Nanobody design against a Terriglobia DRBM domain-containing protein

The target is a DRBM domain-containing protein from Terriglobia.

Target sequence: MFRALSGFKAQCDDLSLMVVSEFDEWRVIVHGPGVLLQGSRQYGQAKAKDHALLMAKTYLEEVKGKGPQELPEPDWQPTGPEDWLVWKS

Starting nanobody sequence: EVQLQESGGGLVQAGGSLRLSCAASGSISNFYELGWYRQAPGKQREVVAVIYKAGFTLYVDSVKGRFTISRDNAKNTVYLQMNSLKPEDTAVYYCNVRWSKSRDDQEWGKGTLVTVSS

Every structure and binding outcome here is a computed prediction, not a measurement.

The first mutant is S102T+R103K, in CDR3. Binder Ser102 has no steady target contact, while Arg103 forms a salt bridge with target Glu62 and hydrogen-bonds to its backbone. With these edits, the binder is predicted to bind far less avidly, so the starting design remains the current lead. The mutant cannot be placed reliably on the target. Lysine keeps the charge but may miss arginine's wider set of hydrogen bonds, though an effect of S102T cannot be excluded.

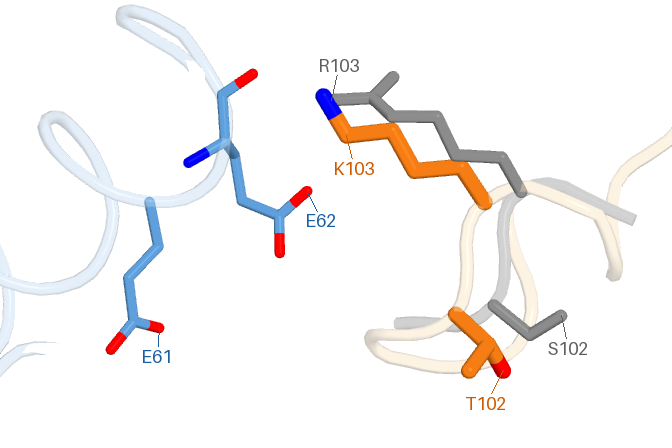
S102T+R103K laid onto the starting pose near target Glu61 and Glu62, with old side chains gray, new ones orange and target residues blue. Only one of the repeated predictions is pictured each time, with dashes for its possible hydrogen bonds; a bond that most other predictions lack is treated as absent in the text.

Y59L+K101R changes binder Tyr59, whose backbone pairs with target Leu36, and binder Lys101, which forms a salt bridge with target Glu61 near the like-charged Lys57. As modelled, this mutant ranks alongside the current lead and is not kept. Binder Leu59 retains the backbone bond, which needs no particular side chain. Binder Arg101 reaches both target Glu61 and Glu62, yet the pair brings no net gain.

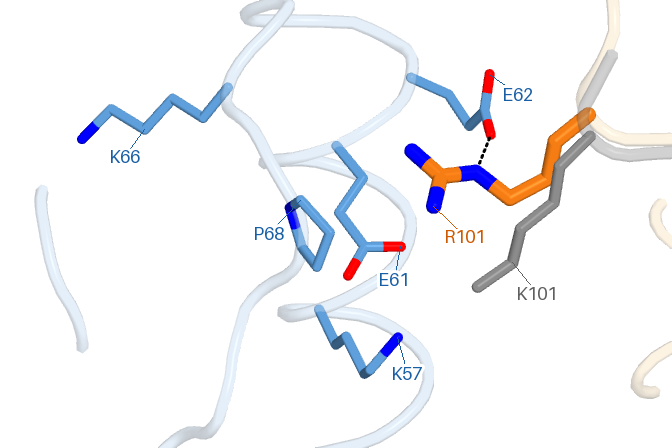
K101R with target Lys57, Glu61, Glu62, Lys66 and Pro68.

E33F+G55L replaces binder Glu33 in CDR1, which lies close to target Glu62, and binder Gly55 in CDR2, whose backbone hydrogen-bonds to target Ser40 and His51. The predicted change in binding is an increase, and this becomes the current lead. Binder Phe33 rests against target Glu62 and Val63, and binder Leu55 against His51, Leu54, Met55 and Thr58 of the target helix, although binder Tyr32 leaves target Glu62. Relief of charge repulsion and burial of nonpolar surface may both contribute.

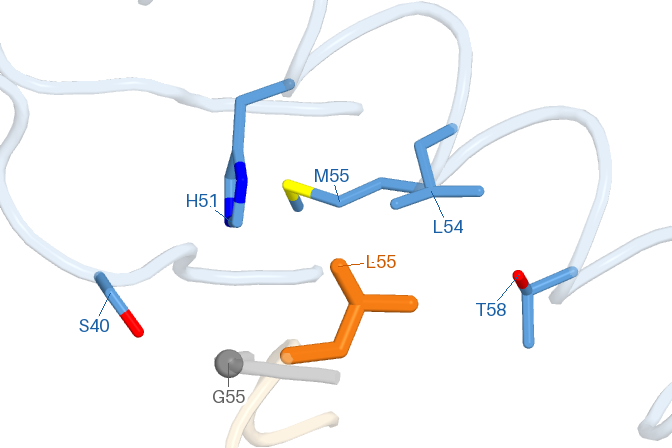
G55L with target Ser40, His51, Leu54, Met55 and Thr58.

A54G+L55E+Y59E+R98F alters the binder's helix contact at Leu55, along with Ala54, Tyr59 and Arg98, which bond to target Ser40, Leu36 and Glu62 respectively. Carrying these edits, the binder is predicted to bind far worse than the current lead. No dependable complex emerges. Plausible costs include a carboxylate on a largely nonpolar patch and the loss of the salt bridge from binder Arg98.

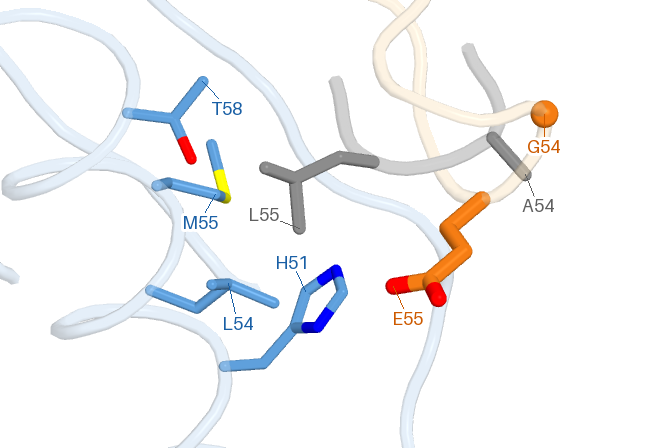
A54G+L55E with target His51, Leu54, Met55 and Thr58.

L55F+L58F exchanges two binder leucines: Leu55 on the target helix, and Leu58, which sits against target Val35, Leu37 and Tyr59. With this pair, the binder is expected to hold the target far less tightly. Its position on the target is uncertain. Both edits preserve hydrophobic character, which suggests that at least one site cannot fit a rigid aromatic ring.

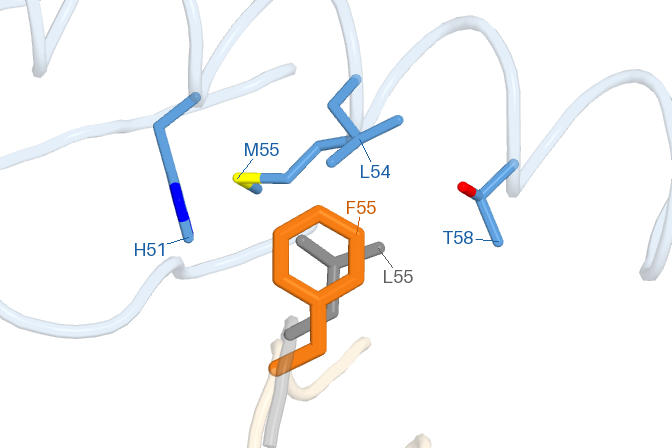
L55F with target His51, Leu54, Met55 and Thr58.

F33L+Y52H+L55G+S100T changes the binder's helix contacts at Phe33 and Leu55, and at Tyr52, which leans on target Thr58 and Glu62. Binder Ser100 has no steady partner. The mutant is predicted to rank below the current lead. The binder shifts, with its Leu33 missing target Val63, its His52 meeting target Leu54 and Thr58, and its Gly55 only grazing target Ser40. New contacts from binder Phe56 and Leu58 apparently do not make up for the lost packing.

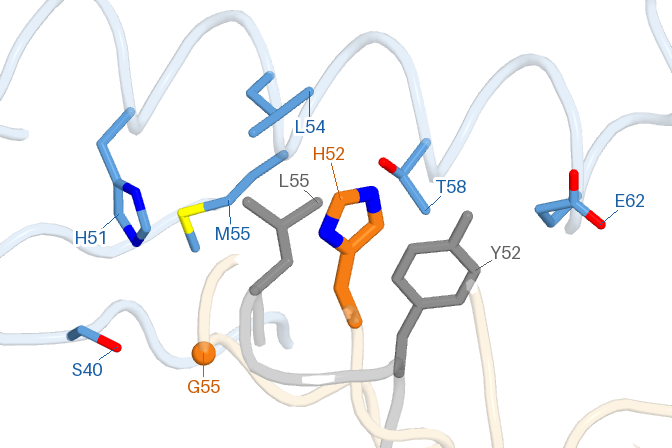
Y52H+L55G with target Ser40, His51, Leu54, Met55, Thr58 and Glu62.

Y52N+K101R replaces binder Tyr52, against target Thr58 and Glu62, and binder Lys101, which now only brushes that glutamate. The computed effect is an increase in binding, and the mutant becomes the current lead. Binder Asn52 makes little contact, but Arg101 forms salt bridges with target Glu61 and Glu62. Binder Tyr32 regains target Glu62, and binder Leu58 reaches target Val63. Arginine seems to suit the acidic pair, but K101R gives no gain alongside Y59L, so it cannot take sole credit.

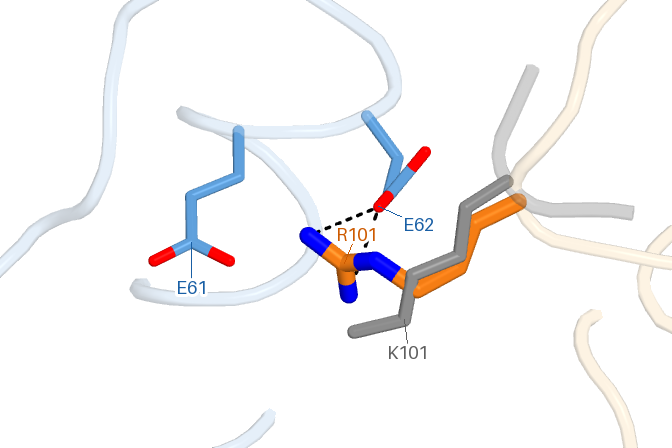
K101R with target Glu61 and Glu62.

F56Y+Y59F adds a hydroxyl to binder Phe56, which lies against target Leu37, Met55 and Thr58, and removes one from binder Tyr59, which contacts target Leu36 and Gln38. Carrying both edits, the binder is expected to bind far worse than the current lead. Both rings keep their partners, and only the hydrogen bond from binder Tyr32 to target Glu62 disappears. The contacts do not explain so large a drop, though burying an unpaired hydroxyl could be costly.

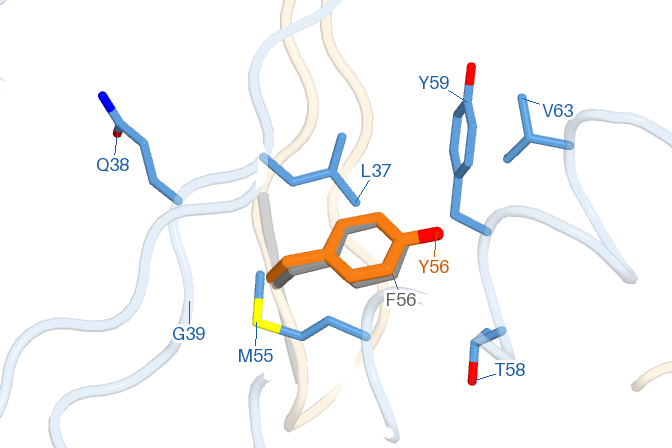
F56Y with nearby target residues, including Leu37, Met55 and Thr58.

In A54T+L58W+Y59L+R98N, binder Ala54 starts out grazing target Ser40 and His51, and binder Leu58 nestles among target Val35, Leu37, Tyr59 and Val63. Binder Tyr59 follows the target strand, and binder Arg98 pairs with target Glu62. As modelled, the mutant ranks far below the current lead. It has no trustworthy bound arrangement. Tryptophan may overfill the leucine's site, and asparagine cannot keep the salt bridge.

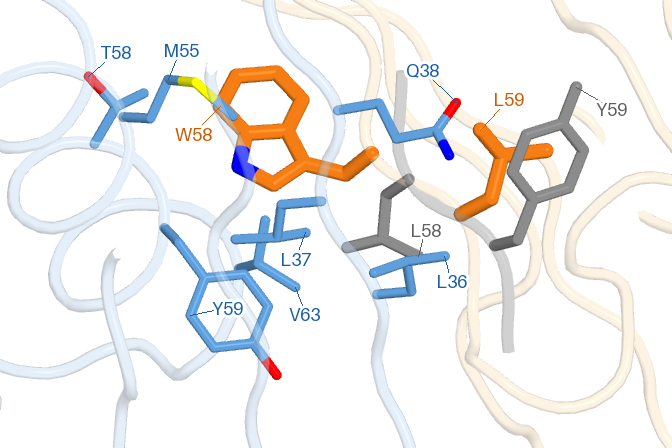
L58W+Y59L with nearby target residues, including Leu36, Leu37, Tyr59 and Val63.

L55G+W99L+R101K+R103K changes binder Leu55 on the target helix, binder Trp99, which has no steady contact, and the binder arginines that engage target Glu61 and Glu62. With these edits, the binder is predicted to bind far less avidly. No clear placement is found. Glycine removes the side chain that covers the helix, and lysines may span the acidic site less well than arginines.

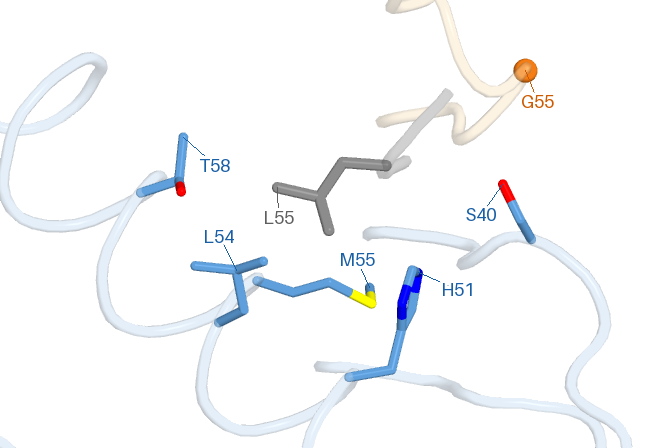
L55G laid onto the current lead's pose, with target Ser40, His51, Leu54, Met55 and Thr58.

Y32K+N52H+A54K+Y59F edits binder Tyr32, hydrogen-bonded to target Glu62, the binder's lightly engaged Asn52 and Ala54, and its Tyr59 beside target Leu36 and Gln38. This mutant is predicted to rank above the current lead and takes its place. Binder Lys32 forms a salt bridge with target Glu62, while binder His52 and Lys54 stay peripheral and Phe59 keeps the strand contacts. Binder Arg98 trades its salt bridge for a bond to the backbone of target Glu62, and binder Arg103 moves to the backbone of target Val63. The new charge pair is a plausible contributor, though it is not tested alone.

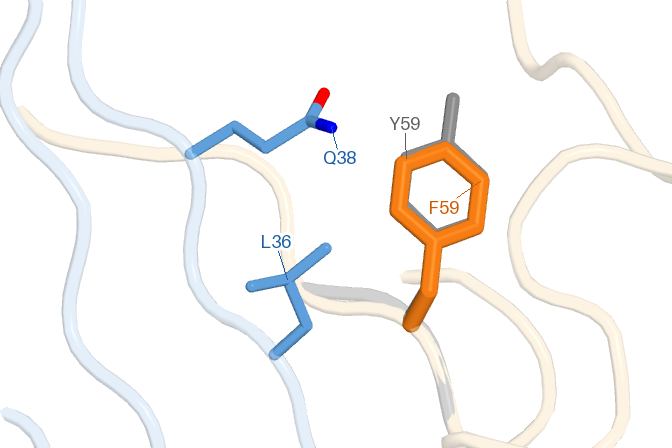
Y59F with target Leu36 and Gln38.

L55I+F56Y changes binder Leu55, now against target His51, Leu54 and Thr58, and binder Phe56, against target Leu37, Met55 and Thr58. The predicted change in binding is a decrease. Binder Ile55 keeps its backbone bond to target His51 but exchanges packing there for Met55, and binder Tyr56 adds target Tyr59. Isoleucine's earlier branching may fit less well. Since the current lead tolerates Y59F, suspicion also falls on F56Y, both here and in F56Y+Y59F.

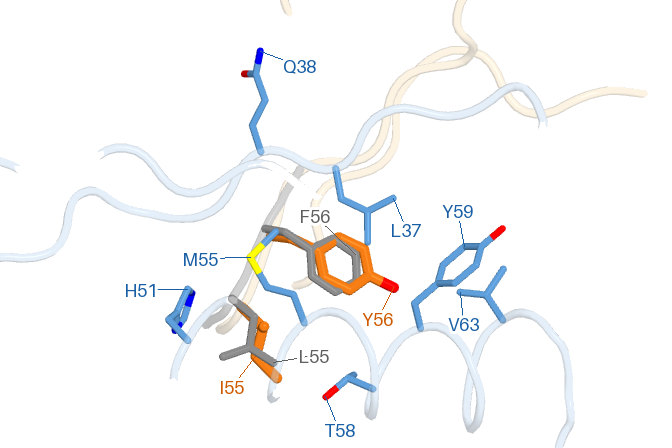
L55I+F56Y with nearby target residues, including Leu37, His51, Met55, Thr58 and Tyr59.

F56V+L58Y replaces binder Phe56 and Leu58, which both touch target Leu37 and reach across to the helix. Carrying this pair, the binder is predicted to bind far worse than the current lead. The complex cannot be modelled with confidence. Valine probably leaves a gap, while tyrosine may crowd the neighboring site.

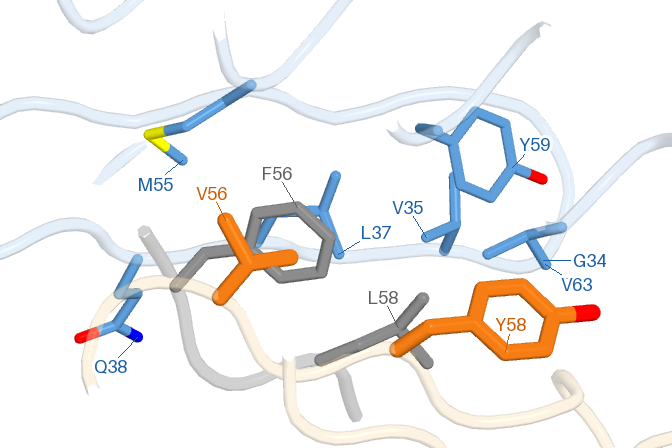
F56V+L58Y with nearby target residues, including Val35, Leu37, Met55 and Tyr59.

F33L+F59Y+R101L+R103K alters binder Phe59 on the target strand, plus binder Phe33, Arg101 and Arg103, which together contact target Glu61, Glu62 and Val63. With these edits, the binder is predicted to bind less avidly. Binder Tyr59 preserves the strand contacts, but Leu33 touches only target Val63, binder Leu101 forms no salt bridges, and Lys103 loses steady contact. A looser modelled hold on the helix end is the likely cause, despite a new hydrogen bond from binder His52 to target Glu62.

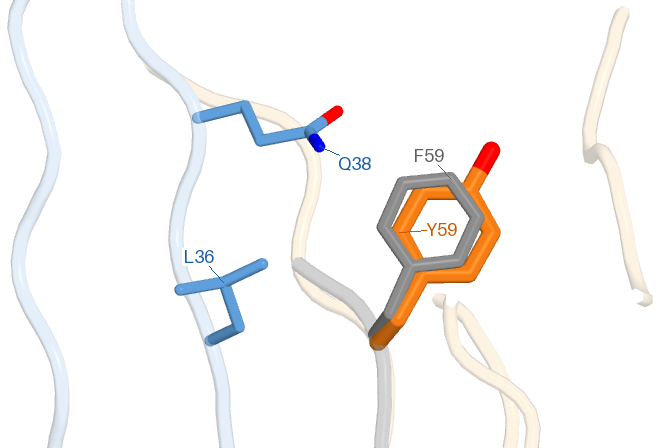
F59Y with target Leu36 and Gln38.

K32Y+L55G+F59Y+R103A changes binder Lys32, paired with target Glu62, the binder's helix and strand contacts at Leu55 and Phe59, and its Arg103, bonded to target Val63. As modelled, the mutant ranks far below the current lead. Binder Tyr32 and Gly55 hydrogen-bond to target Glu62 and Ser40 respectively, but binder Ala103 is disengaged, and Phe33 and Arg98 lose their helix contacts too. The drop probably reflects weakening along the whole helix.

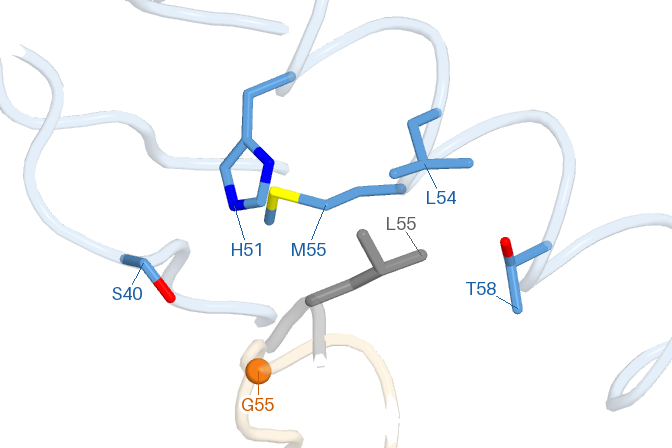
L55G with target Ser40, His51, Leu54, Met55 and Thr58.

F56V+L58I edits binder Phe56, against target Leu37, Met55 and Thr58, and binder Leu58, against target Val35, Leu37 and Tyr59. The computed effect is a large decrease in binding. No reliable bound structure results. Because isoleucine adds no bulk, the missing ring or the altered branching is a likelier explanation than excess size.

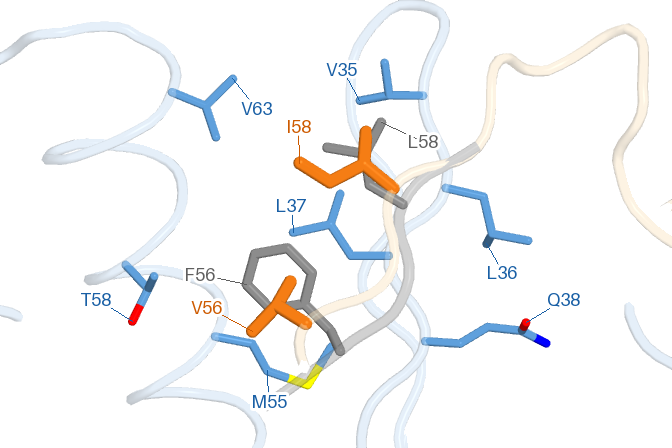
F56V+L58I with nearby target residues, including Val35, Leu37, Met55 and Thr58.

F33K+F59V+R101K+R103H replaces binder Phe33, Arg101 and Arg103 around target Glu61 to Val63, and binder Phe59, whose ring lies on target Gln38. Carrying these edits, the binder is expected to bind far worse than the current lead. Both new lysines only skim target Glu62, binder His103 has no steady partner, and binder Val59 leans on target Leu36 instead. Positive charge alone seems insufficient without the right reach and geometry.

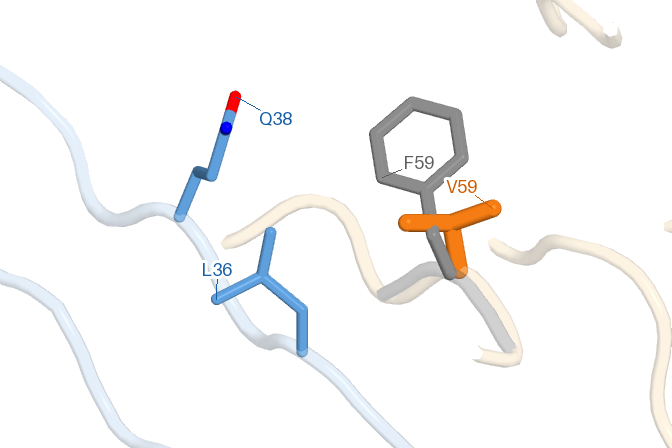
F59V with target Leu36 and Gln38.

F33Y+F56Y+F59L+R101I changes binder Phe33 and Arg101 at the acidic end of the target helix, binder Phe56 between helix and strand, and binder Phe59 on the strand. With these edits, the binder is predicted to hold the target less tightly. Binder Tyr33 gains a hydrogen bond to target Glu62, but binder Tyr56 and Leu59 lose target Thr58 and Gln38 respectively, and binder Ile101 cannot form salt bridges. These losses probably outweigh the gain.

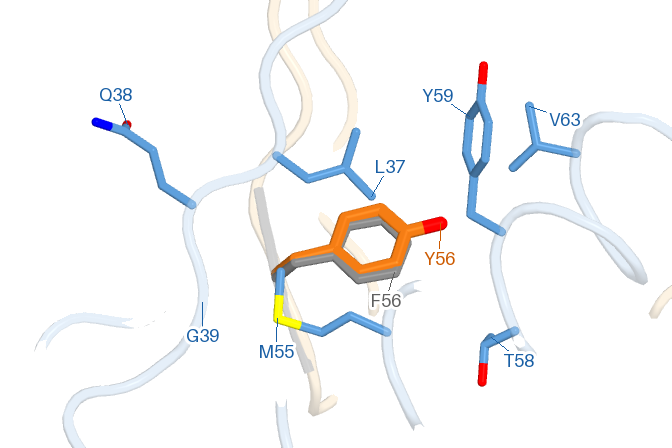
F56Y with nearby target residues, including Leu37, Gln38, Met55 and Thr58.

The best design overall is the lead produced by Y32K+N52H+A54K+Y59F. It differs from the start by Y32K+E33F+Y52H+A54K+G55L+Y59F+K101R and is predicted to bind far better, with a confidently modelled interface.

Final sequence: EVQLQESGGGLVQAGGSLRLSCAASGSISNFKFLGWYRQAPGKQREVVAVIHKKLFTLFVDSVKGRFTISRDNAKNTVYLQMNSLKPEDTAVYYCNVRWSRSRDDQEWGKGTLVTVSS

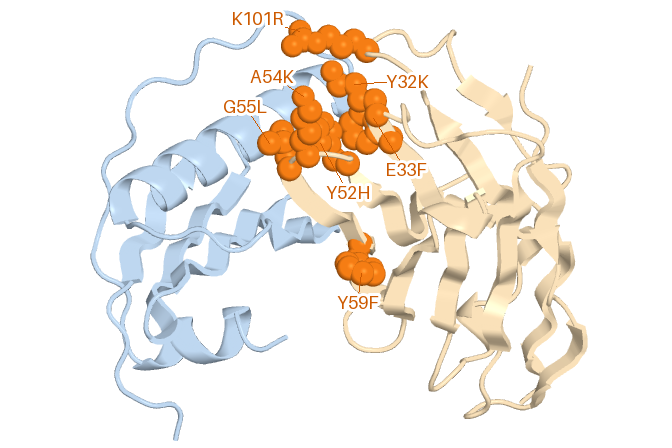
The final complex, with the target pale blue, the binder pale orange and side chains that differ from the start as orange spheres.

The predictions favor a binder that runs its backbone alongside the target strand, with binder Thr57, Phe59 and Asp61 bonding to target Gln38, Leu36 and Gly34. Beside this, they favor closely fitted nonpolar side chains: binder Leu55 on the helix, and Phe56 and Leu58 between helix and strand. Every mutant that replaces any of these three fares worse, although always with other edits present. Changes in their size, branching or polarity look best avoided, whereas binder position 59 keeps its backbone bond with several side chains.

Around target Glu61, Glu62 and Val63, the predictions favor phenylalanine at binder position 33, supported by binder Lys32, Arg98, Arg101 and Arg103. They argue against an acidic residue facing this site, and against assuming that lysine can stand in for the CDR3 arginines.